Side-chain swaps in a nanobody against a Xenopus DRBM domain

The target was the DRBM domain of interferon-inducible double-stranded RNA-dependent protein kinase activator A homolog B, from Xenopus laevis.

Target sequence: TPIQLLHEFGTKTGNHPVYTLEKAEGQAHNPSFTFRLVIGDITSLGEGPSKKTPKQKAAEFALNILRG

Starting nanobody, numbered sequentially along the chain: EVQLVESGGGVVQPGRSLRLSCAASGFTISYYPMHWVRQAPGKGLEWIGNIALLGGTNYNPSLKSLVTISRDDSTNTLYLQMNSLRAEDTAIYYCARLKYLVTPSGRTPSGGYWGKGTLVTVSS

The predicted pose of the binder on its target:
Amino acid sequence: TPIQLLHEFGTKTGNHPVYTLEKAEGQAHNPSFTFRLVIGDITSLGEGPSKKTPKQKAAEFALNILRG
Amino acid sequence: EVQLVESGGGVVQPGRSLRLSCAASGFTISYYPMHWVRQAPGKGLEWIGNIALLGGTNYNPSLKSLVTISRDDSTNTLYLQMNSLRAEDTAIYYCARLKYLVTPSGRTPSGGYWGKGTLVTVSS
């Protein structure tokens, strides 16, 4: 998964991923979560209706830049 | 302190080849995507290409057949090989380690570390 690959990247290079819940908004049955990922020179924001999906999206965006 | 120093520029005749170097210090070059960018007189910045962590390269489609990016991890140096040089390739050439903000709508370069550039003049 992108999250696992970023962890492995961090172990190799010292550039460890840091995930922060940036925003939680919307109503209880229509929530919107934003996770912020910082790794090296990349700041990546992922959004979605649960906490899991935004984190995975943020990781995927960052991984695409790192791998090319 | 992060530093990038380009070298290898100069005056060359049309049709010739030239290899530019970018010496990196203060970081391990293979741990970051690295970029080459140029600016011709009176023009904006033109992205040439990059090299990603695993060595994969991406190029500006208009320049793809003329350039090759490589790096030497043992000397912490990035290279740009340019072939069949033309007058329009006259420019200041920069190497860069770019910072990005990435959102669902796209990615935006948000600065980075740049060298001072090296001038390439293609002239008879």
């Amino acid at each position: 998964t992108p999250i696992q690959l970023l962890h492995e990247f961090g172990t190799k290079t010292g550039n460890h991923p840091v995930y922060t819940l940036e925003k939680a908004e919307g109503q209880a049955h229509n929530p919107s979560f934003t996770f912020r990922l910082v790794i090296g020179d990349i700041t990546s924001l992922g959004e979605g209706p649960s906490k899991k999906t935004p984190k995975q999206k943020a990781a995927e965006f960052a991984l695409n830049i790192l791998r090319g | 302190e992060v530093q990038l120093v380009e070298s290898g520029g100069g005056v060359v005749q049309p049709g010739r080849s030239l290899r530019l170097s970018c010496a990196a210090s203060g970081f391990t070059i293979s741990y970051y995507p690295m970029h080459w960018v140029r600016q011709a007189p009176g023009k904006g910045l033109e992205w040439i290409g990059n090299i990603a962590l695993l060595g994969g390269t991406n190029y500006n489609p208009s320049l793809k057949s003329l350039v090759t990016i490589s790096r030497d991890d043992s000397t912490n140096t990035l290279y740009l090989q340019m072939n069949s040089l033309r007058a329009e390739d006259t420019a200041i050439y920069y190497c860069a380690r770019l910072k990005y903000l990435v959102t669902p709508s796209g990615r935006t370069p948000s600065g980075g570390y740049w060298g001072k550039g090296t001038l390439v003049t293609v002239s008879s």

Every structure here, and every rise, fall or lack of change in affinity, was computed rather than measured.

The first variant, L53W, replaced a CDR2 leucine that lay against the target's helical Phe9 and Leu66 and shared a backbone hydrogen bond with Leu66. Predicted affinity rose, and this variant became the parent, the design on which further swaps were made. Trp53 kept those contacts and also reached target Arg67, so its broad ring probably covered more surface.

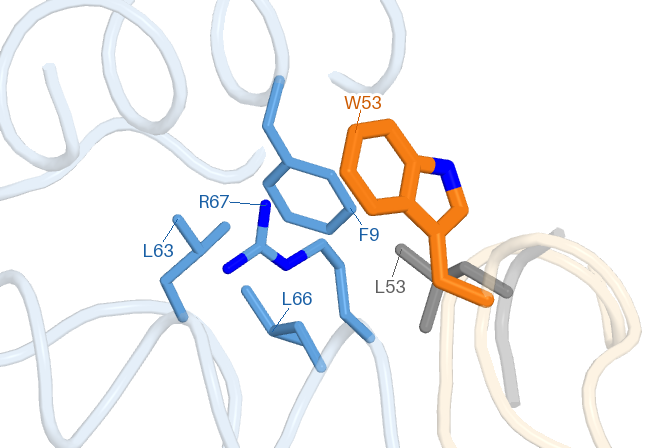
L53W beside target Phe9, Leu66 and Arg67, with the old side chain gray, the new one orange and the target's residues blue. Each close-up shows one of several predicted models, with close polar atoms joined by dashes; a bond that most other predictions lack is treated as absent in the text.

W53P exchanged that tryptophan, which touched target Phe9, Leu66 and Arg67, for proline. Predicted affinity rose again, giving a new parent. Pro53 still met Phe9 and Leu66 but gave up Arg67 and its own backbone hydrogen bond. Instead, binder Leu54 and Gly56 bonded backbone to backbone with target Leu66 and Arg67, respectively. Proline restricts the backbone and may have favored a better-fitting loop shape. This apparently outweighed losses in CDR1, where Tyr32 no longer bonded to target Asn15 and Pro33 left Ile65 and Leu66.

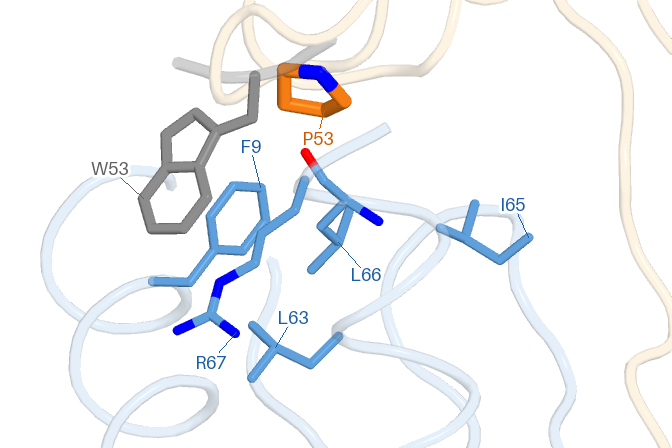
W53P with target Phe9, Leu66 and Arg67.

In CDR3, R107V replaced an arginine resting on target Ile65. Predicted affinity held steady, and the parent stayed. Valine also touched Ile65, suggesting that this contact needed no positive charge. Binder Leu101 lost contact with target Leu45 at no evident cost.

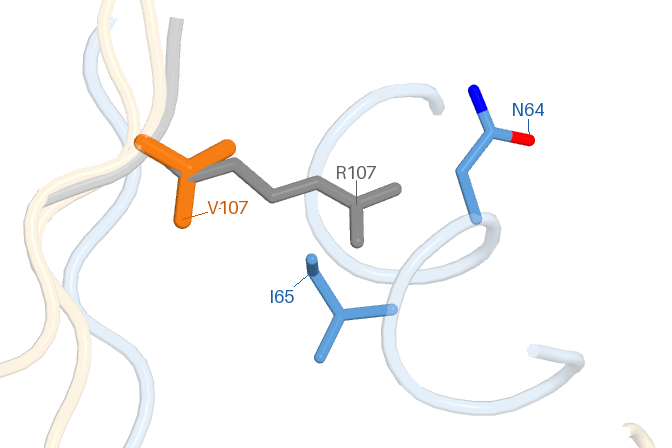
R107V near target Asn64 and Ile65.

L54Y altered the CDR2 leucine that lay against target Leu66 and Arg67 and bonded to the Leu66 backbone. There was little change in predicted affinity, so the swap was set aside. Tyr54 preserved these interactions and added target Phe9. The backbone bond may have mattered more than extra side-chain surface.

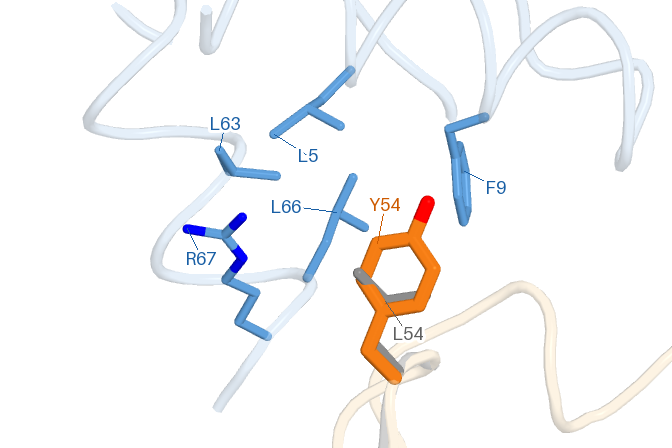
L54Y among target Phe9, Leu66 and Arg67.

V102I enlarged a CDR3 valine that formed backbone hydrogen bonds with Thr43 and Leu45 of a target strand and touched Ser44, Phe61 and Ile65. Predicted affinity was about the same, and valine was retained. Isoleucine kept everything and also reached target Ile42. The site seemed to have room for another carbon without rewarding it.

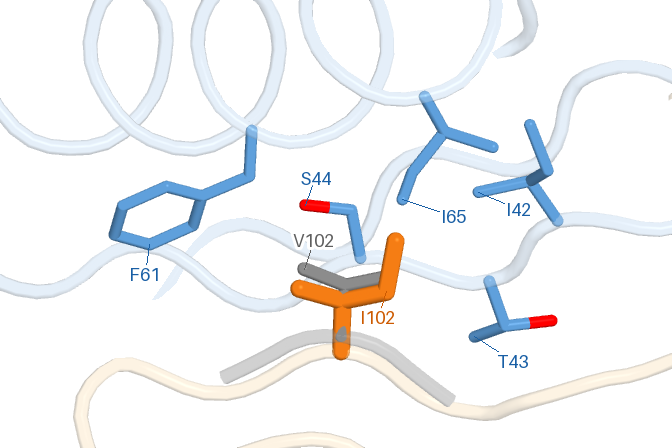
V102I with target Ile42, Ser44, Phe61 and Ile65.

R107I returned to the binder arginine on target Ile65. The variant matched the parent in predicted affinity and was not carried forward. Isoleucine made the same contact, probably supplying a nonpolar surface much as valine and the arginine's carbon chain had.

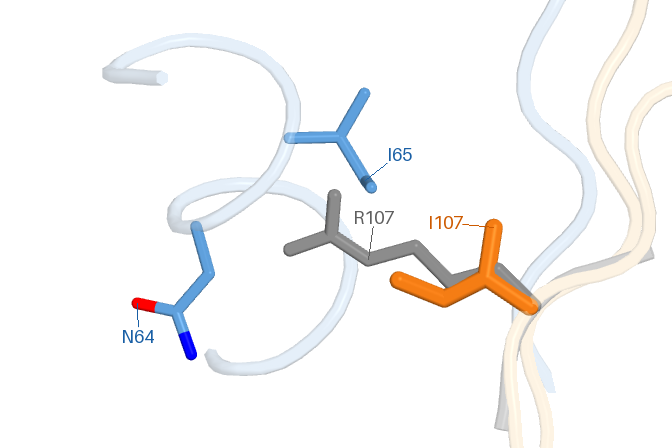
R107I beside target Asn64 and Ile65.

P53V put valine in place of the CDR2 proline that touched target Phe9 and Leu66. Predicted affinity fell, so proline stayed. Val53 touched both residues and restored the position's backbone bond to Leu66, and the earlier CDR1 contacts returned. However, the backbone bonds from binder Leu54 and Gly56 disappeared. This reversal suggested that the loop's arrangement counted for more than the recovered contacts.

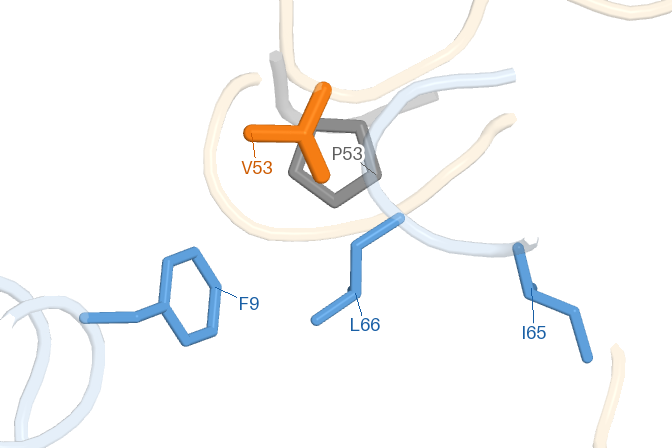
P53V with target Phe9, Ile65 and Leu66.

R97A shortened the CDR3 arginine that formed a salt bridge with Asp41 in a target loop. Predicted affinity fell sharply, and the swap was dropped. Ala97 made no consistent contact with the target, and loss of the charge pair was the likely cause.

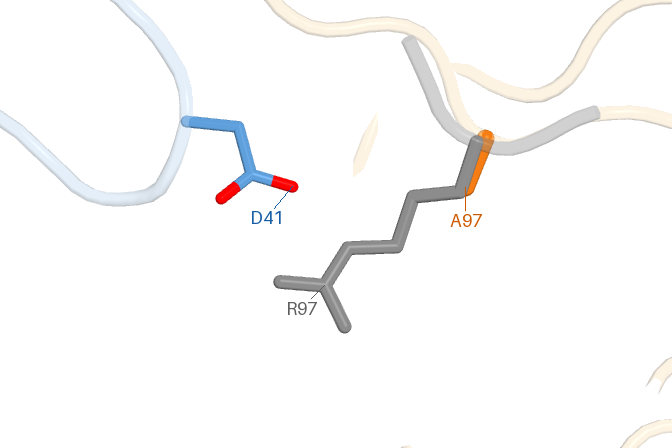
R97A and target Asp41.

A52Q lengthened a CDR2 alanine tucked against target Leu66 and Arg67. A large fall in predicted affinity followed, leaving the parent in place. Gln52 kept both contacts and added hydrogen bonds to the backbone of target Ile65 and Gly68, but binder Gly56 lost its bond to Arg67. The longer side chain probably displaced the loop, at a cost its new bonds could not repay.

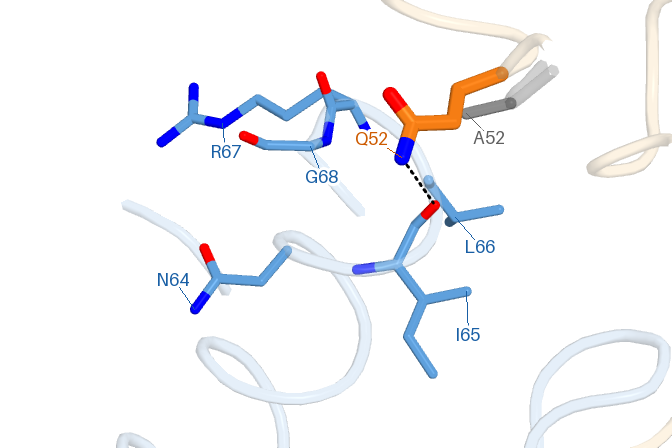
A52Q alongside target Ile65, Leu66, Arg67 and Gly68.

A52D placed a negative charge at the same site, where alanine met target Leu66 and Arg67. Predicted affinity again fell steeply, and alanine was kept. Asp52 touched only Arg67, without a salt bridge, and binder Leu54 and Gly56 both lost their backbone bonds to the target. Both larger, polar replacements thus seemed to disturb the seating of CDR2.

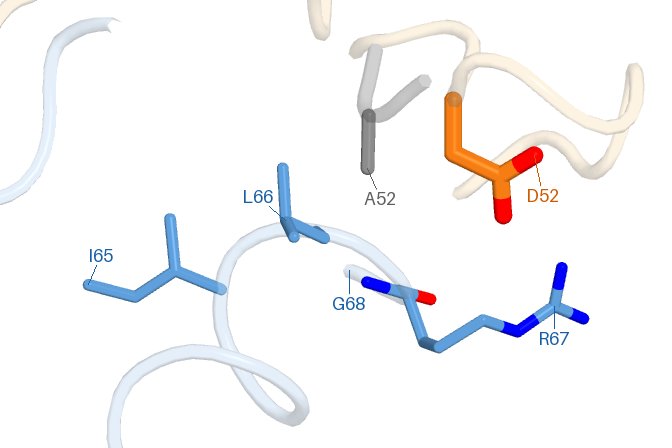
A52D near target Leu66, Arg67 and Gly68.

K99N changed a CDR3 lysine that leaned on target Asp41. Predicted affinity scarcely moved, and the parent stood. Asn99 only grazed Asp41. Unlike binder Arg97, the lysine had formed no salt bridge there, which may explain why its charge was dispensable.

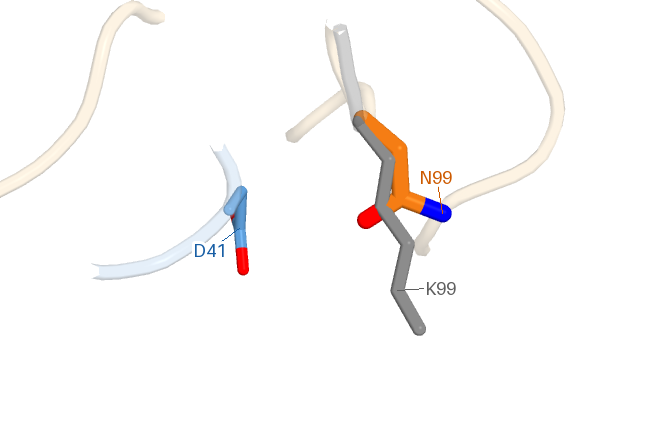
K99N beside target Asp41.

In CDR1, Y32N replaced a tyrosine that also lay against target Asp41. Predicted affinity fell far below the parent's, so tyrosine remained. Asn32 made only glancing contact with target Asn15 and Asp41. It was probably too short to fill the space of the ring, which may also have sheltered the salt bridge.

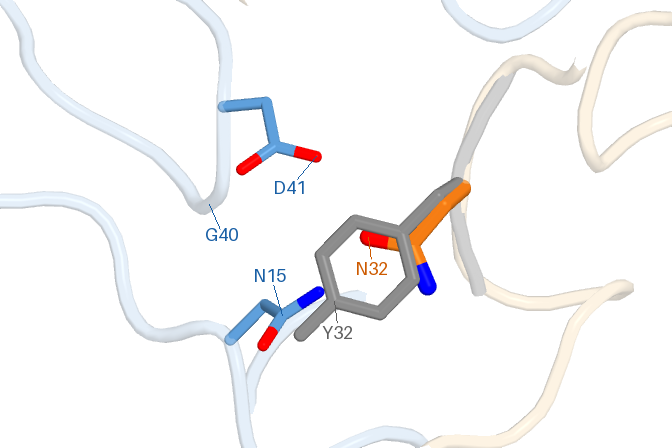
Y32N with target Asn15, Gly40 and Asp41.

P109L swapped a CDR3 proline that had no lasting contact with the target. Predicted affinity rose, and the variant became the parent. Leu109 made no lasting contact either, although binder Pro104 now touched target Glu47 and binder Leu101 left Leu45. These shifts did not clearly explain the gain; removing proline's backbone constraint may have let CDR3 settle differently.

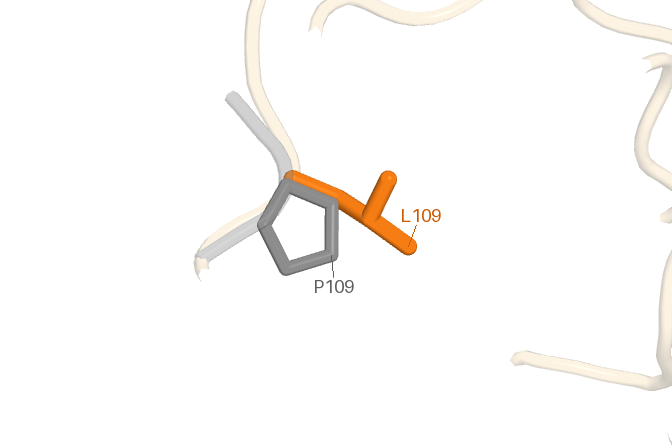
P109L, with no target residue close enough to be drawn.

Y100M replaced a CDR3 tyrosine that touched target Ile42 and Ile65 and bonded through its backbone to Asp41 and Thr43. Predicted affinity stayed level, and the swap was not adopted. Met100 kept Ile65 and both bonds but lost Ile42, which binder Pro33 picked up. The ring therefore seemed replaceable. Binder Pro104 also parted from target Glu47, arguing against that contact as the source of the preceding gain.

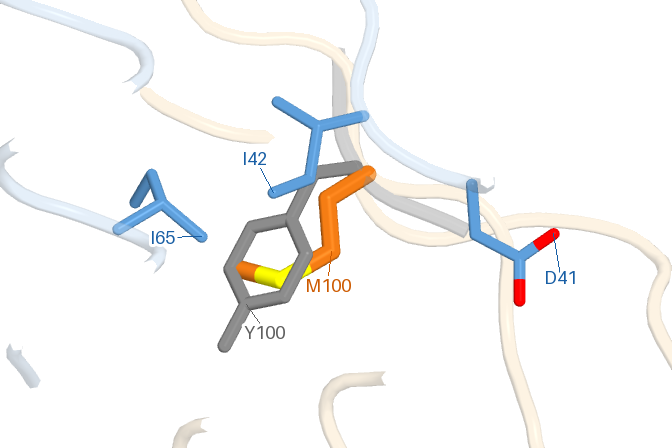
Y100M among target Asp41, Ile42 and Ile65.

T103L put leucine in place of a CDR3 threonine resting on Leu45 in the target strand. The fall in predicted affinity was large, and threonine stayed. The variant could not be placed reliably on the target, so no contacts could explain the result. Extra bulk beside the paired backbones was one possible cause.

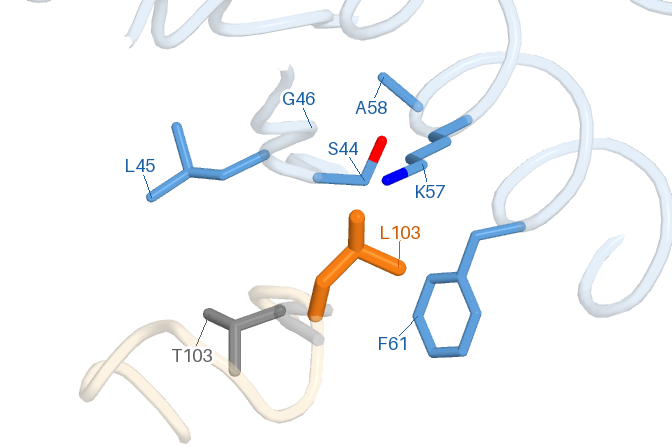
T103L with target Ser44, Leu45, Gly46 and Phe61.

P53S revisited the CDR2 proline against target Phe9 and Leu66. Predicted affinity was essentially unchanged, and the parent kept proline. Ser53 touched Phe9 and bonded to the Leu66 backbone. Unlike valine, it left the bonds from binder Leu54 and Gly56 intact, suggesting that this loop arrangement mattered more than proline itself.

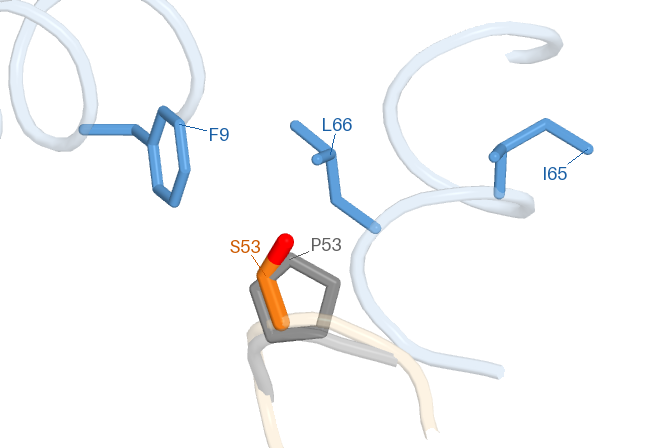
P53S beside target Phe9, Ile65 and Leu66.

R97Y substituted tyrosine for the binder arginine paired with target Asp41. Predicted affinity fell, and arginine was retained. Tyr97 touched Asp41 but could form no salt bridge, and binder Tyr32 lost its contact there. The fall was smaller than with alanine in the earlier parent, so bulk may have partly compensated for the missing charge.

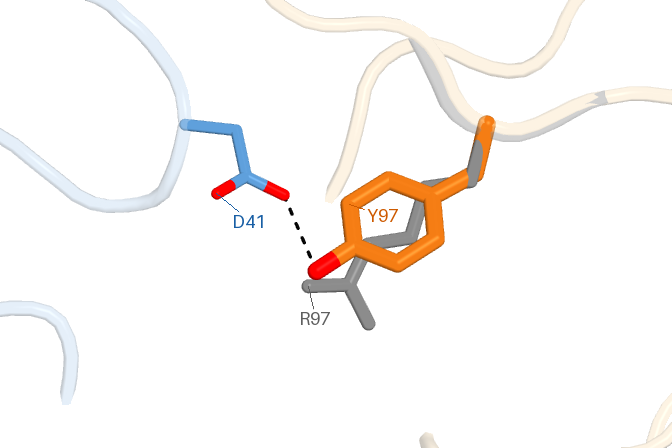
R97Y next to target Asp41.

The best design overall was L53P/P109L, with a predicted affinity far above that of the start and a confidently modelled interface.

Final sequence: EVQLVESGGGVVQPGRSLRLSCAASGFTISYYPMHWVRQAPGKGLEWIGNIAPLGGTNYNPSLKSLVTISRDDSTNTLYLQMNSLRAEDTAIYYCARLKYLVTPSGRTLSGGYWGKGTLVTVSS

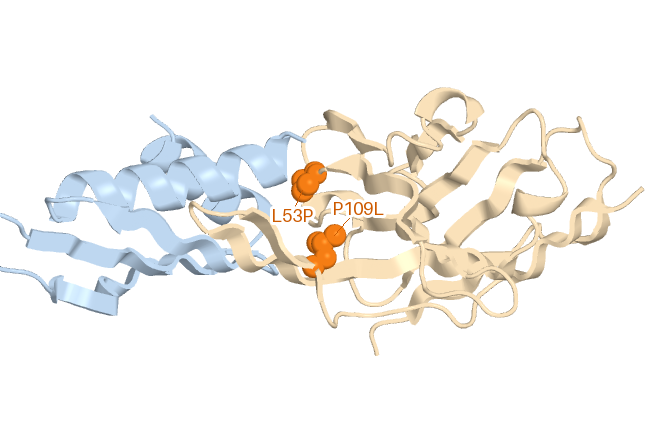
The whole final complex, with the target pale blue, the binder pale orange and the side chains of L53P/P109L as orange spheres.

Against this target, the predictions favored a binder that paired backbone with backbone in two places. In CDR3, positions 100 and 102 bonded to target Asp41, Thr43 and Leu45 while presenting largely nonpolar side chains to Ile65: tyrosine or methionine at 100, and valine or isoleucine at 102. In CDR2, positions 54 and 56 bonded to target Leu66 and Arg67, an arrangement best served by a small alanine at 52 and proline or serine at 53. Around target Asp41, the predictions called for the binder's positively charged Arg97 and aromatic Tyr32.

Away from the contact surface, leucine was favored over proline at binder position 109, while positions 54, 99 and 107 tolerated the swaps tried. The changes to avoid, by these predictions, were larger polar residues at 52, valine or a return to leucine or tryptophan at 53, leucine at 103, and loss of either the charge at 97 or the ring at 32.